# Tuning a nanobody against a zinc ribbon domain-containing protein

Target, a zinc ribbon domain-containing protein from an unclassified Spiroplasma: MSDGNKNYKKCQSCALAINNDKNRGTNEDGTLSAKYCWHCYKNGQFTQPNINCDEMQQISFSFFKKQHPIKAFFFRKSYFKAIAKLSRWMDKNK

Starting binder, a nanobody, with both chains numbered sequentially: EVQLVESGGGLVQAGGSLRLFCAASGFTLDFYAMAWLRQAPGKRREWVALITIFGGTEYADSVKDRFTISRDNAKNTVSLQMNSLKPEDTAIYFCARDNNRGYDLWGQGTQVTVSS

Here is the predicted structure of the unmutated complex.
Amino acid sequence: MSDGNKNYKKCQSCALAINNDKNRGTNEDGTLSAKYCWHCYKNGQFTQPNINCDEMQQISFSFFKKQHPIKAFFFRKSYFKAIAKLSRWMDKNK
Amino acid sequence: EVQLVESGGGLVQAGGSLRLFCAASGFTLDFYAMAWLRQAPGKRREWVALITIFGGTEYADSVKDRFTISRDNAKNTVSLQMNSLKPEDTAIYFCARDNNRGYDLWGQGTQVTVSS
């Protein structure tokens, strides 16, 4: 049984912190998403369903860079790797 | 001095197009989801469109495929392109800052009137 409990601390699409419930997205039934933030996921659907991992890495990093420019300068590569490990992007079934 | 100012409203014939603009001052739009809402005479204010910080969009069913929300973070503006306008689109249109719990900043509104 897949367990969709509220145990994720970061959005599994963009890495935004979601341990605060106000940042969570919503499932189709209106309940809070266990996995995704509200910028990425609303009413059971991704707000950008056709975006790929490379595009999400660029967008999410640009947001991170504006908030934390010094960390972004030093940790760009590890940030990109962290995005690629999020569960939205890890399902590589061809 | 944090404010939103809408512009671009006016009178247009049914089937026509109009583009609304929302200019933010006192804060940068980069970190905020933004929405358009509207209120027709005698009706409740209704949500029209949302644009997230990453450019994801969502639309009310009544405007889907006719309206397009977009953001220009460099100009600190959000816009709403409205095509194929109908008399039922007549309303005051409001730009608002969406914090996922509600709207914590509103513009004054801009009137859109669609004549048949």
């Amino acid at each position: 049984m897949s367990d969709g409990n509220k145990n994720y601390k970061k959005c599994q699409s963009c890495a935004l912190a979601i341990n605060n419930d106000k940042n969570r997205g919503t499932n189709e039934d209106g309940t809070l998403s266990a996995k995704y933030c509200w910028h990425c996921y609303k009413n059971g659907q991704f707000t950008q369903p056709n975006i790929n991992c490379d595009e999400m890495q660029q967008i999410s990093f640009s947001f991170f860079k504006k908030q934390h420019p010094i960390k972004a300068f030093f940790f760009r590569k590890s940030y990109f790797k962290a995005i690629a490990k999020l569960s939205r992007w890890m399902d590589k079934n061809k | 001095e944090v404010q939103l100012v809408e512009s671009g409203g006016g009178l247009v014939q049914a089937g026509g197009s109009l583009r609304l603009f929302c200019a933010a001052s006192g804060f940068t739009l980069d970190f905020y989801a933004m929405a358009w809402l509207r209120q027709a005479p005698g009706k409740r204010r209704e949500w029209v469109a949302l644009i997230t910080i990453f450019g994801g969009t969502e639309y009310a069913d009544s405007v889907k495929d006719r309206f397009t929300i977009s953001r220009d973070n460099a100009k600190n503006t959000v816009s709403l392109q409205m095509n194929s306008l109908k008399p039922e689109d007549t309303a005051i249109y409001f730009c608002a800052r969406d914090n996922n719990r509600g709207y914590d900043l509103w513009g004054q509104g801009t009137q859109v009137t669609v004549s048949s």

The structures here are computed, and every outcome is a forecast of how binding would shift, not a laboratory measurement.

## F31Y + A33P + G56F

This variant edits CDR1 twice and CDR2 once. It is predicted to impair binding, so the starting design remains the baseline. There, the binder's F31 lies against the target's F63, K66 and Q67, A33 rests on W38, and G56 makes only slight contact with T47 and Q48. The model finds no reliable placement for any of the three new side chains. Proline's rigid ring may disturb CDR1, but the edits came together and none can be singled out.

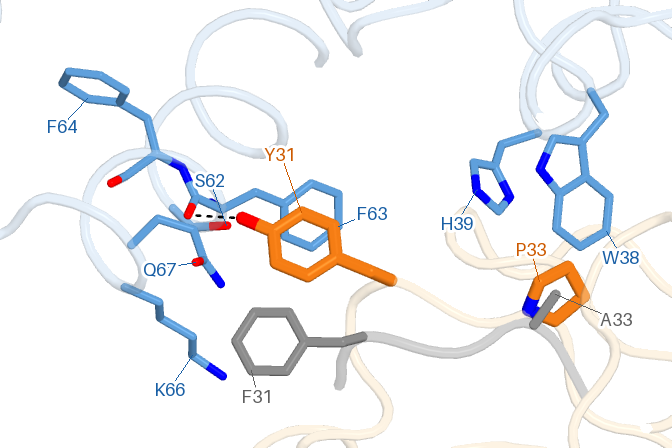
Close-up of F31Y and A33P, with old side chains in gray, new ones in orange and target residues including W38, F63, K66 and Q67 in blue. Throughout, dashed lines are the polar contacts of just the one model drawn; the description keeps to bonds found in a majority of the models.

## N100V

The edit falls in CDR3. It is predicted to impair binding severely, and the baseline stands. In the baseline, the side chain of N100 hydrogen-bonds to the backbone of the target's K22 and also lies against W38. V100 has no dependable position in the model. Valine's side chain is pure hydrocarbon and cannot form that hydrogen bond, which probably accounts for much of the loss.

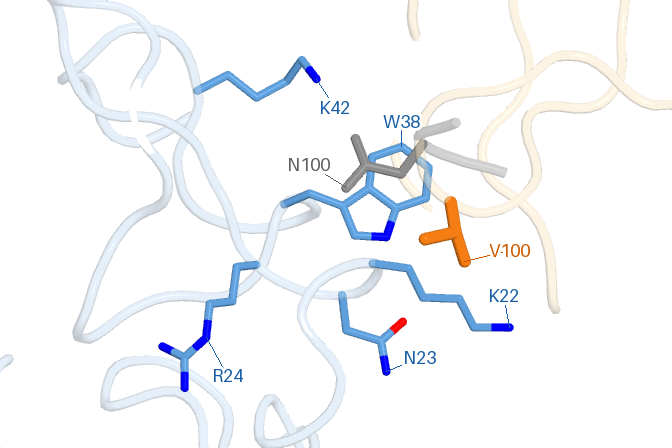
Close-up of N100V, laid onto the earlier design's pose, with the target's K22, R24 and W38.

## G55S + G56S + E58N

All three edits sit in CDR2. Together they are predicted to impair binding by a large margin, so the baseline is kept. The two glycines only graze the target, G55 at Q48 and G56 at T47 and Q48, while E58 rests on K42. None of the replacements settles into a trustworthy pose. Asparagine is shorter than glutamate and uncharged, so it may reach K42 less well, though the serines could be equally to blame.

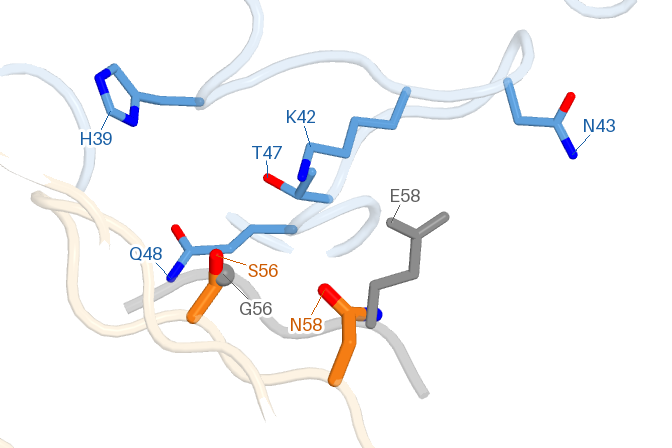
Close-up of G56S and E58N, with the target's H39, K42, T47 and Q48.

## L50E

This CDR2 edit is predicted to impair binding, and the baseline does not change. L50 lies against the target's K42 in the baseline, whereas E50 is placed without confidence. Opposite charges might have been expected to help beside a lysine, but the model shows no such pairing. The contacts do not explain the loss further.

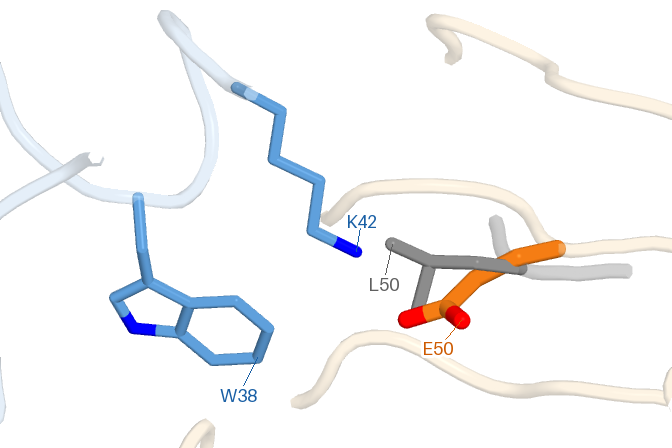
Close-up of L50E, with the target's W38 and K42.

## E58Q

Also in CDR2, this edit is predicted to improve binding, and the variant becomes the new baseline. E58 only rested on the target's K42. Q58 keeps that contact, adds one with T47, and its side chain hydrogen-bonds to the backbone of K42. These gains likely outweigh the loss of a negative charge near the lysine.

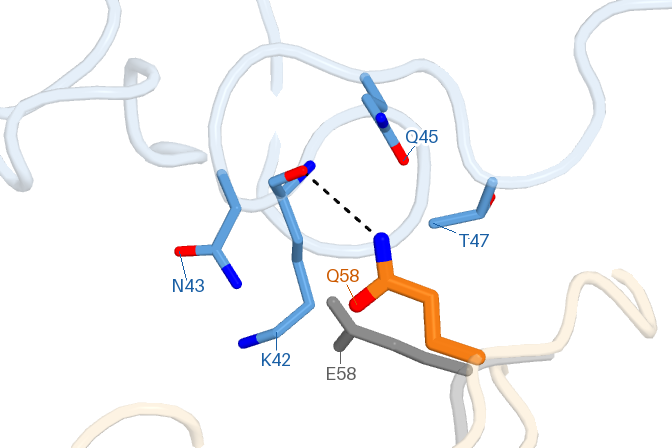
Close-up of E58Q, with the target's K42, N43, Q45 and T47.

## T57S

The edit is in CDR2, next to Q58. It is predicted to leave binding about the same, so the baseline is retained. Both T57 and S57 have only a marginal contact with the target's T47. Serine keeps threonine's hydroxyl and drops one methyl group, a small change at a spot where the side chain seems to do little.

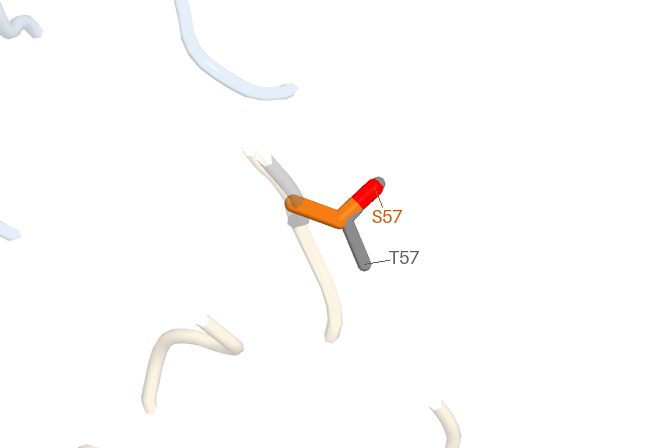
Close-up of T57S, where no target residue is close enough to be drawn.

## F31W + A33V + N100D

Two edits in CDR1 join one in CDR3. The variant is predicted to impair binding strongly, leaving the baseline in place. F31 touches the target's F63, K66 and Q67, A33 touches W38, and N100 now hydrogen-bonds to the backbones of both K22 and R24 while lying against W38. All three replacements are modelled without a firm position. Tryptophan and valine are bulkier than the residues they replace and may crowd the interface, but the contribution of N100D cannot be separated.

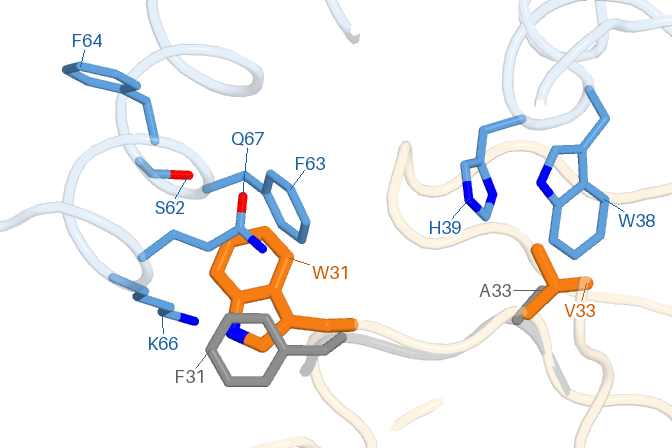
Close-up of F31W and A33V, laid onto the earlier design's pose, with the target's W38, F63, K66 and Q67.

## F31E + T57H + N100I

One edit falls in each CDR. The combination is predicted to impair binding greatly, and the baseline carries on. At stake are F31's contacts with the target's F63, K66 and Q67, and N100's hydrogen bonds to the backbones of K22 and R24; T57 has little to lose at T47. No new side chain is placed reliably. Isoleucine cannot replace N100's hydrogen bonds, a likely part of the damage, though not provably all of it.

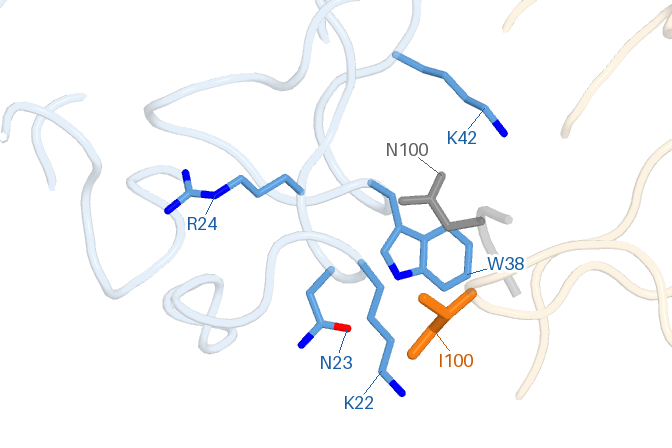
Close-up of N100I, with the target's K22, R24, W38 and K42.

## R101S

This edit in CDR3 is predicted to make little difference to binding, so the baseline stays. R101 lies against the target's K22, while S101 has no lasting contact with the target. Elsewhere, the binder's T52 loses its touch on T47. Arginine and lysine are both positively charged, so giving up their contact may cost little.

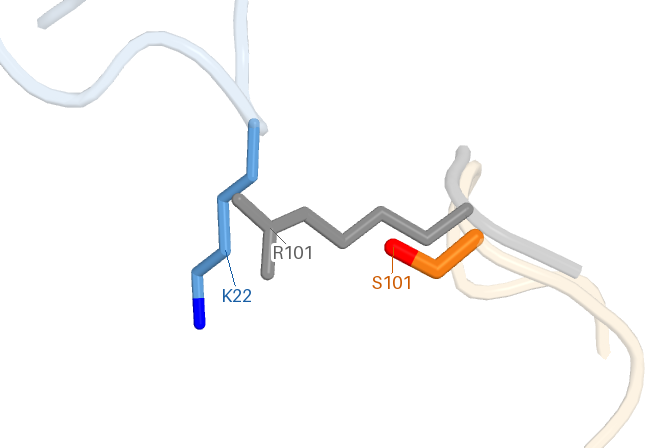
Close-up of R101S, with the target's K22.

## N99Y

Here a CDR3 asparagine becomes a large aromatic. The edit is predicted to impair binding badly, and the baseline is unchanged. N99 only brushes the target's W38, and Y99 gains no confident place beside it. The added bulk is probably hard to fit in this part of the loop.

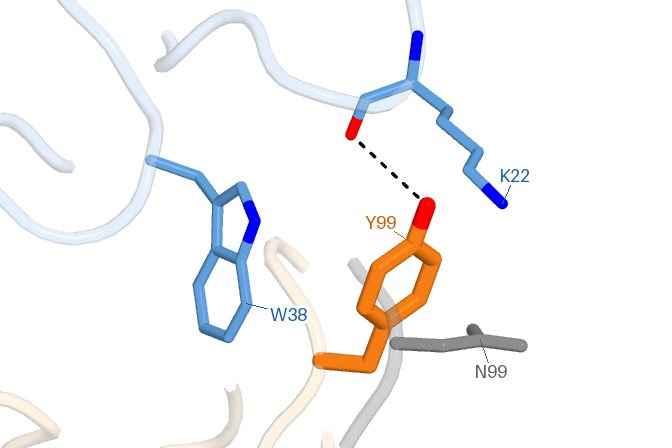
Close-up of N99Y, with the target's K22 and W38.

## D30L

In CDR1, this edit is predicted to impair binding, so the baseline holds. D30 forms a salt bridge with the target's K66. L30 still touches K66 and newly reaches F63, but the binder's F31 loses its own contact with K66. Leucine carries no charge, and its extra greasy contact apparently does not repay the lost salt bridge.

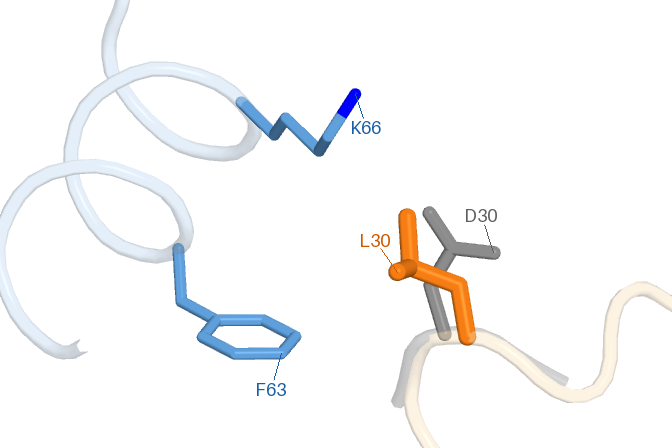
Close-up of D30L, with the target's F63 and K66.

## F54L

This CDR2 edit is predicted to improve binding, and the variant becomes the baseline. F54 touches the target's C14, H39, C40, I59 and F63. L54 keeps C14, I59 and F63 but gives up H39 and C40, and the hydrogen bond from residue 54's backbone to Q48 survives. A smaller hydrophobic side chain may fit better here, although the contact list, being shorter, does not itself show why.

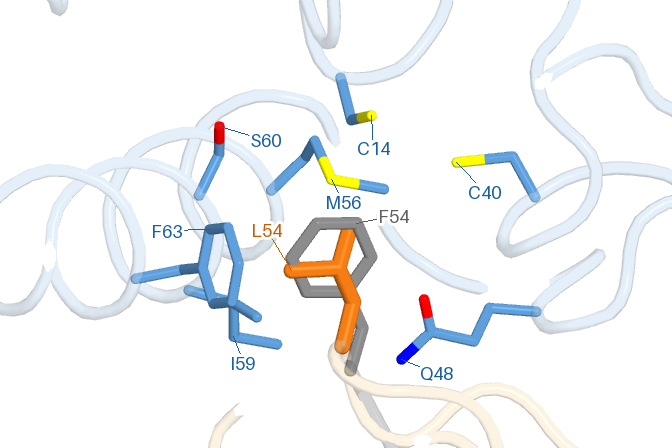
Close-up of F54L, with the target's C14, Q48, I59 and F63.

## L54V + G56R + D98F

Two CDR2 edits are joined by one in CDR3. This variant is predicted to impair binding heavily, and the baseline is kept. L54 sits against the target's C14, I59 and F63, G56 grazes T47 and Q48, and D98 lies on W38. The model is unsure of all three replacements. Arginine and phenylalanine add considerable bulk, a possible cause, but the edits cannot be told apart.

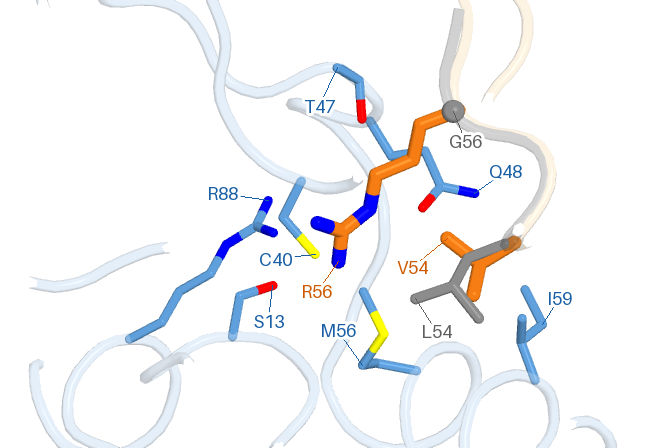
Close-up of L54V and G56R, laid onto the earlier design's pose, with the target's C40, T47, Q48 and I59.

## I53T + T57P + D98S

CDR2 takes two edits and CDR3 one. Together they are predicted to impair binding sharply, so the baseline persists. I53 lies against the target's H39 and F63, T57 pairs backbone to backbone with T47, and D98 rests on W38. None of the new residues has a dependable pose. Proline's ring constrains the backbone and may upset the pairing at T47, but the other two edits could matter as much.

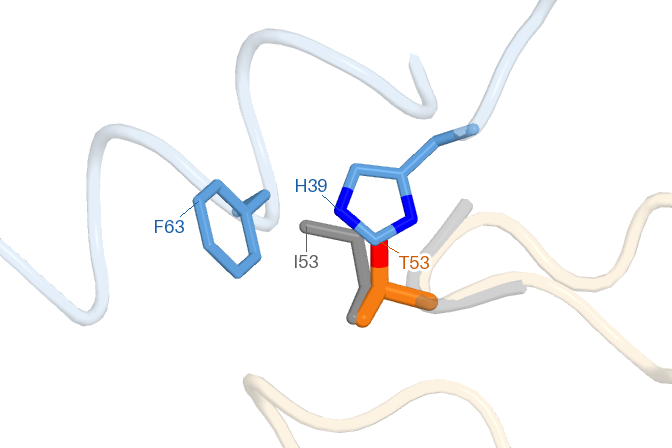
Close-up of I53T, laid onto the earlier design's pose, with the target's H39 and F63.

## T52Y

On its own, this CDR2 edit is predicted to impair binding, and the baseline remains. T52 touches the target's H39, and its side chain hydrogen-bonds to that residue's backbone. Y52 trades the bond for wider contact with W38, H39 and T47. Meanwhile L50 loses K42, T57 loses its backbone pairing with T47, and Q58 loses its hydrogen bond to K42's backbone. The larger side chain seems to displace its neighbors.

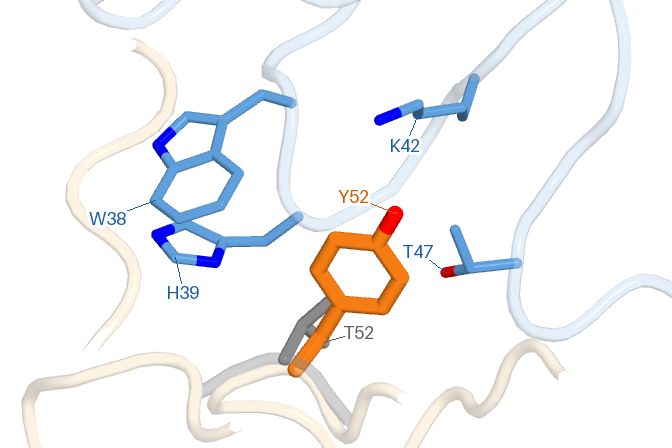
Close-up of T52Y, with the target's W38, H39, K42 and T47.

## T57P + Q58Y + N100S

Two adjacent CDR2 edits accompany one in CDR3. The variant is predicted to impair binding profoundly, and the baseline stays. Three sets of hydrogen bonds are at risk: T57's with the target's T47, Q58's with K42, and N100's with K22 and R24. No replacement is confidently placed. Serine is shorter than asparagine and may not span the same distance, but the blame remains shared.

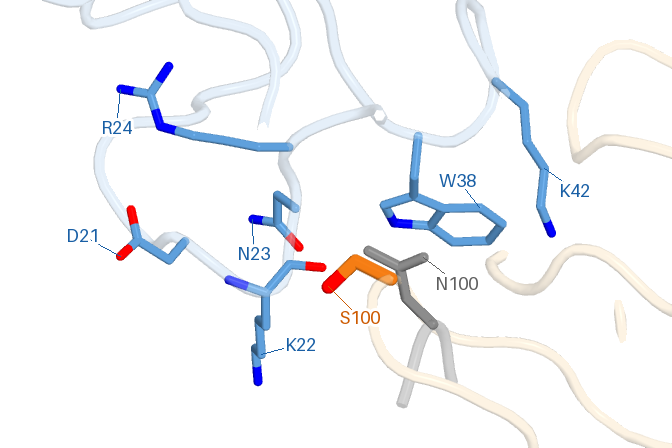
Close-up of N100S, with the target's K22, R24, W38 and K42.

## L50E + T52Y + N99T

Two CDR2 edits are combined with one in CDR3. The variant is predicted to improve binding and becomes the baseline. E50 gives up L50's contact with the target's K42 and merely touches W38. Y52 loses T52's hydrogen bond to H39 but lies against W38, H39, K42 and T47. T99, like N99, only grazes W38. This time T57 and Q58 keep their hydrogen bonds. Replacing leucine may give the tyrosine a more suitable neighbor, though N99T was never tested alone.

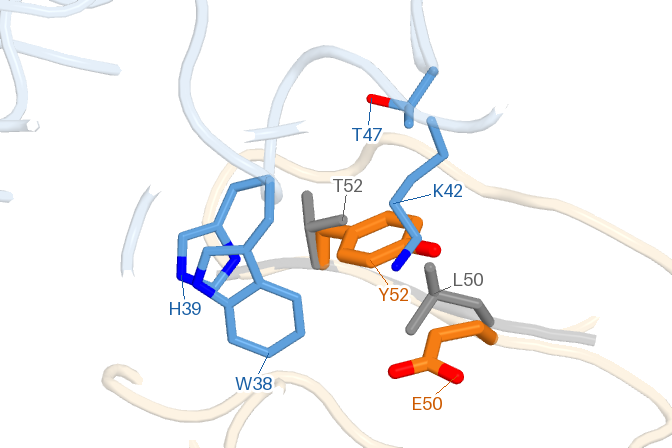
Close-up of L50E and T52Y, with the target's W38, H39, K42 and T47.

## The best design

The overall best is this last variant, carrying L50E, T52Y, F54L, E58Q and N99T. It is predicted to bind far better than the starting design, with moderate confidence in its modelled interface.

Final binder: EVQLVESGGGLVQAGGSLRLFCAASGFTLDFYAMAWLRQAPGKRREWVAEIYILGGTQYADSVKDRFTISRDNAKNTVSLQMNSLKPEDTAIYFCARDTNRGYDLWGQGTQVTVSS

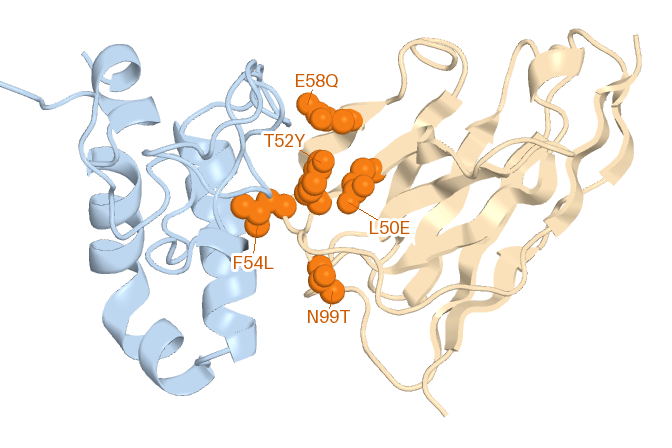
The whole final complex, with the target in pale blue, the binder in pale orange and the side chains that differ from the start as orange spheres.

## What this target wants from a binder

The predictions favor a polar CDR3 anchor at N100, whose side chain reaches the backbones of the target's K22 and R24. Valine alone does great harm there; aspartate, isoleucine and serine also fared badly, but only alongside other edits.

At the target's C14, I59 and F63, they favor a mid-sized hydrophobic residue: L54 over phenylalanine, with valine untested alone. Near K66, the negative charge of D30 beats leucine.

Around K42 and T47, Q58 offers hydrogen bonding that glutamate did not show. A broad aromatic at 52 can help, but only in the right company: T52Y and L50E each hurt alone, in earlier backgrounds, yet succeed together with N99T.

Keeping F31, A33, I53 and D98 is the cautious choice, since every variant that changed them did worse, always with several edits at once. The same doubt covers bulk at G56 and proline at T57. A large aromatic at 99 is best avoided, while T57S and R101S suggest that those two side chains matter little.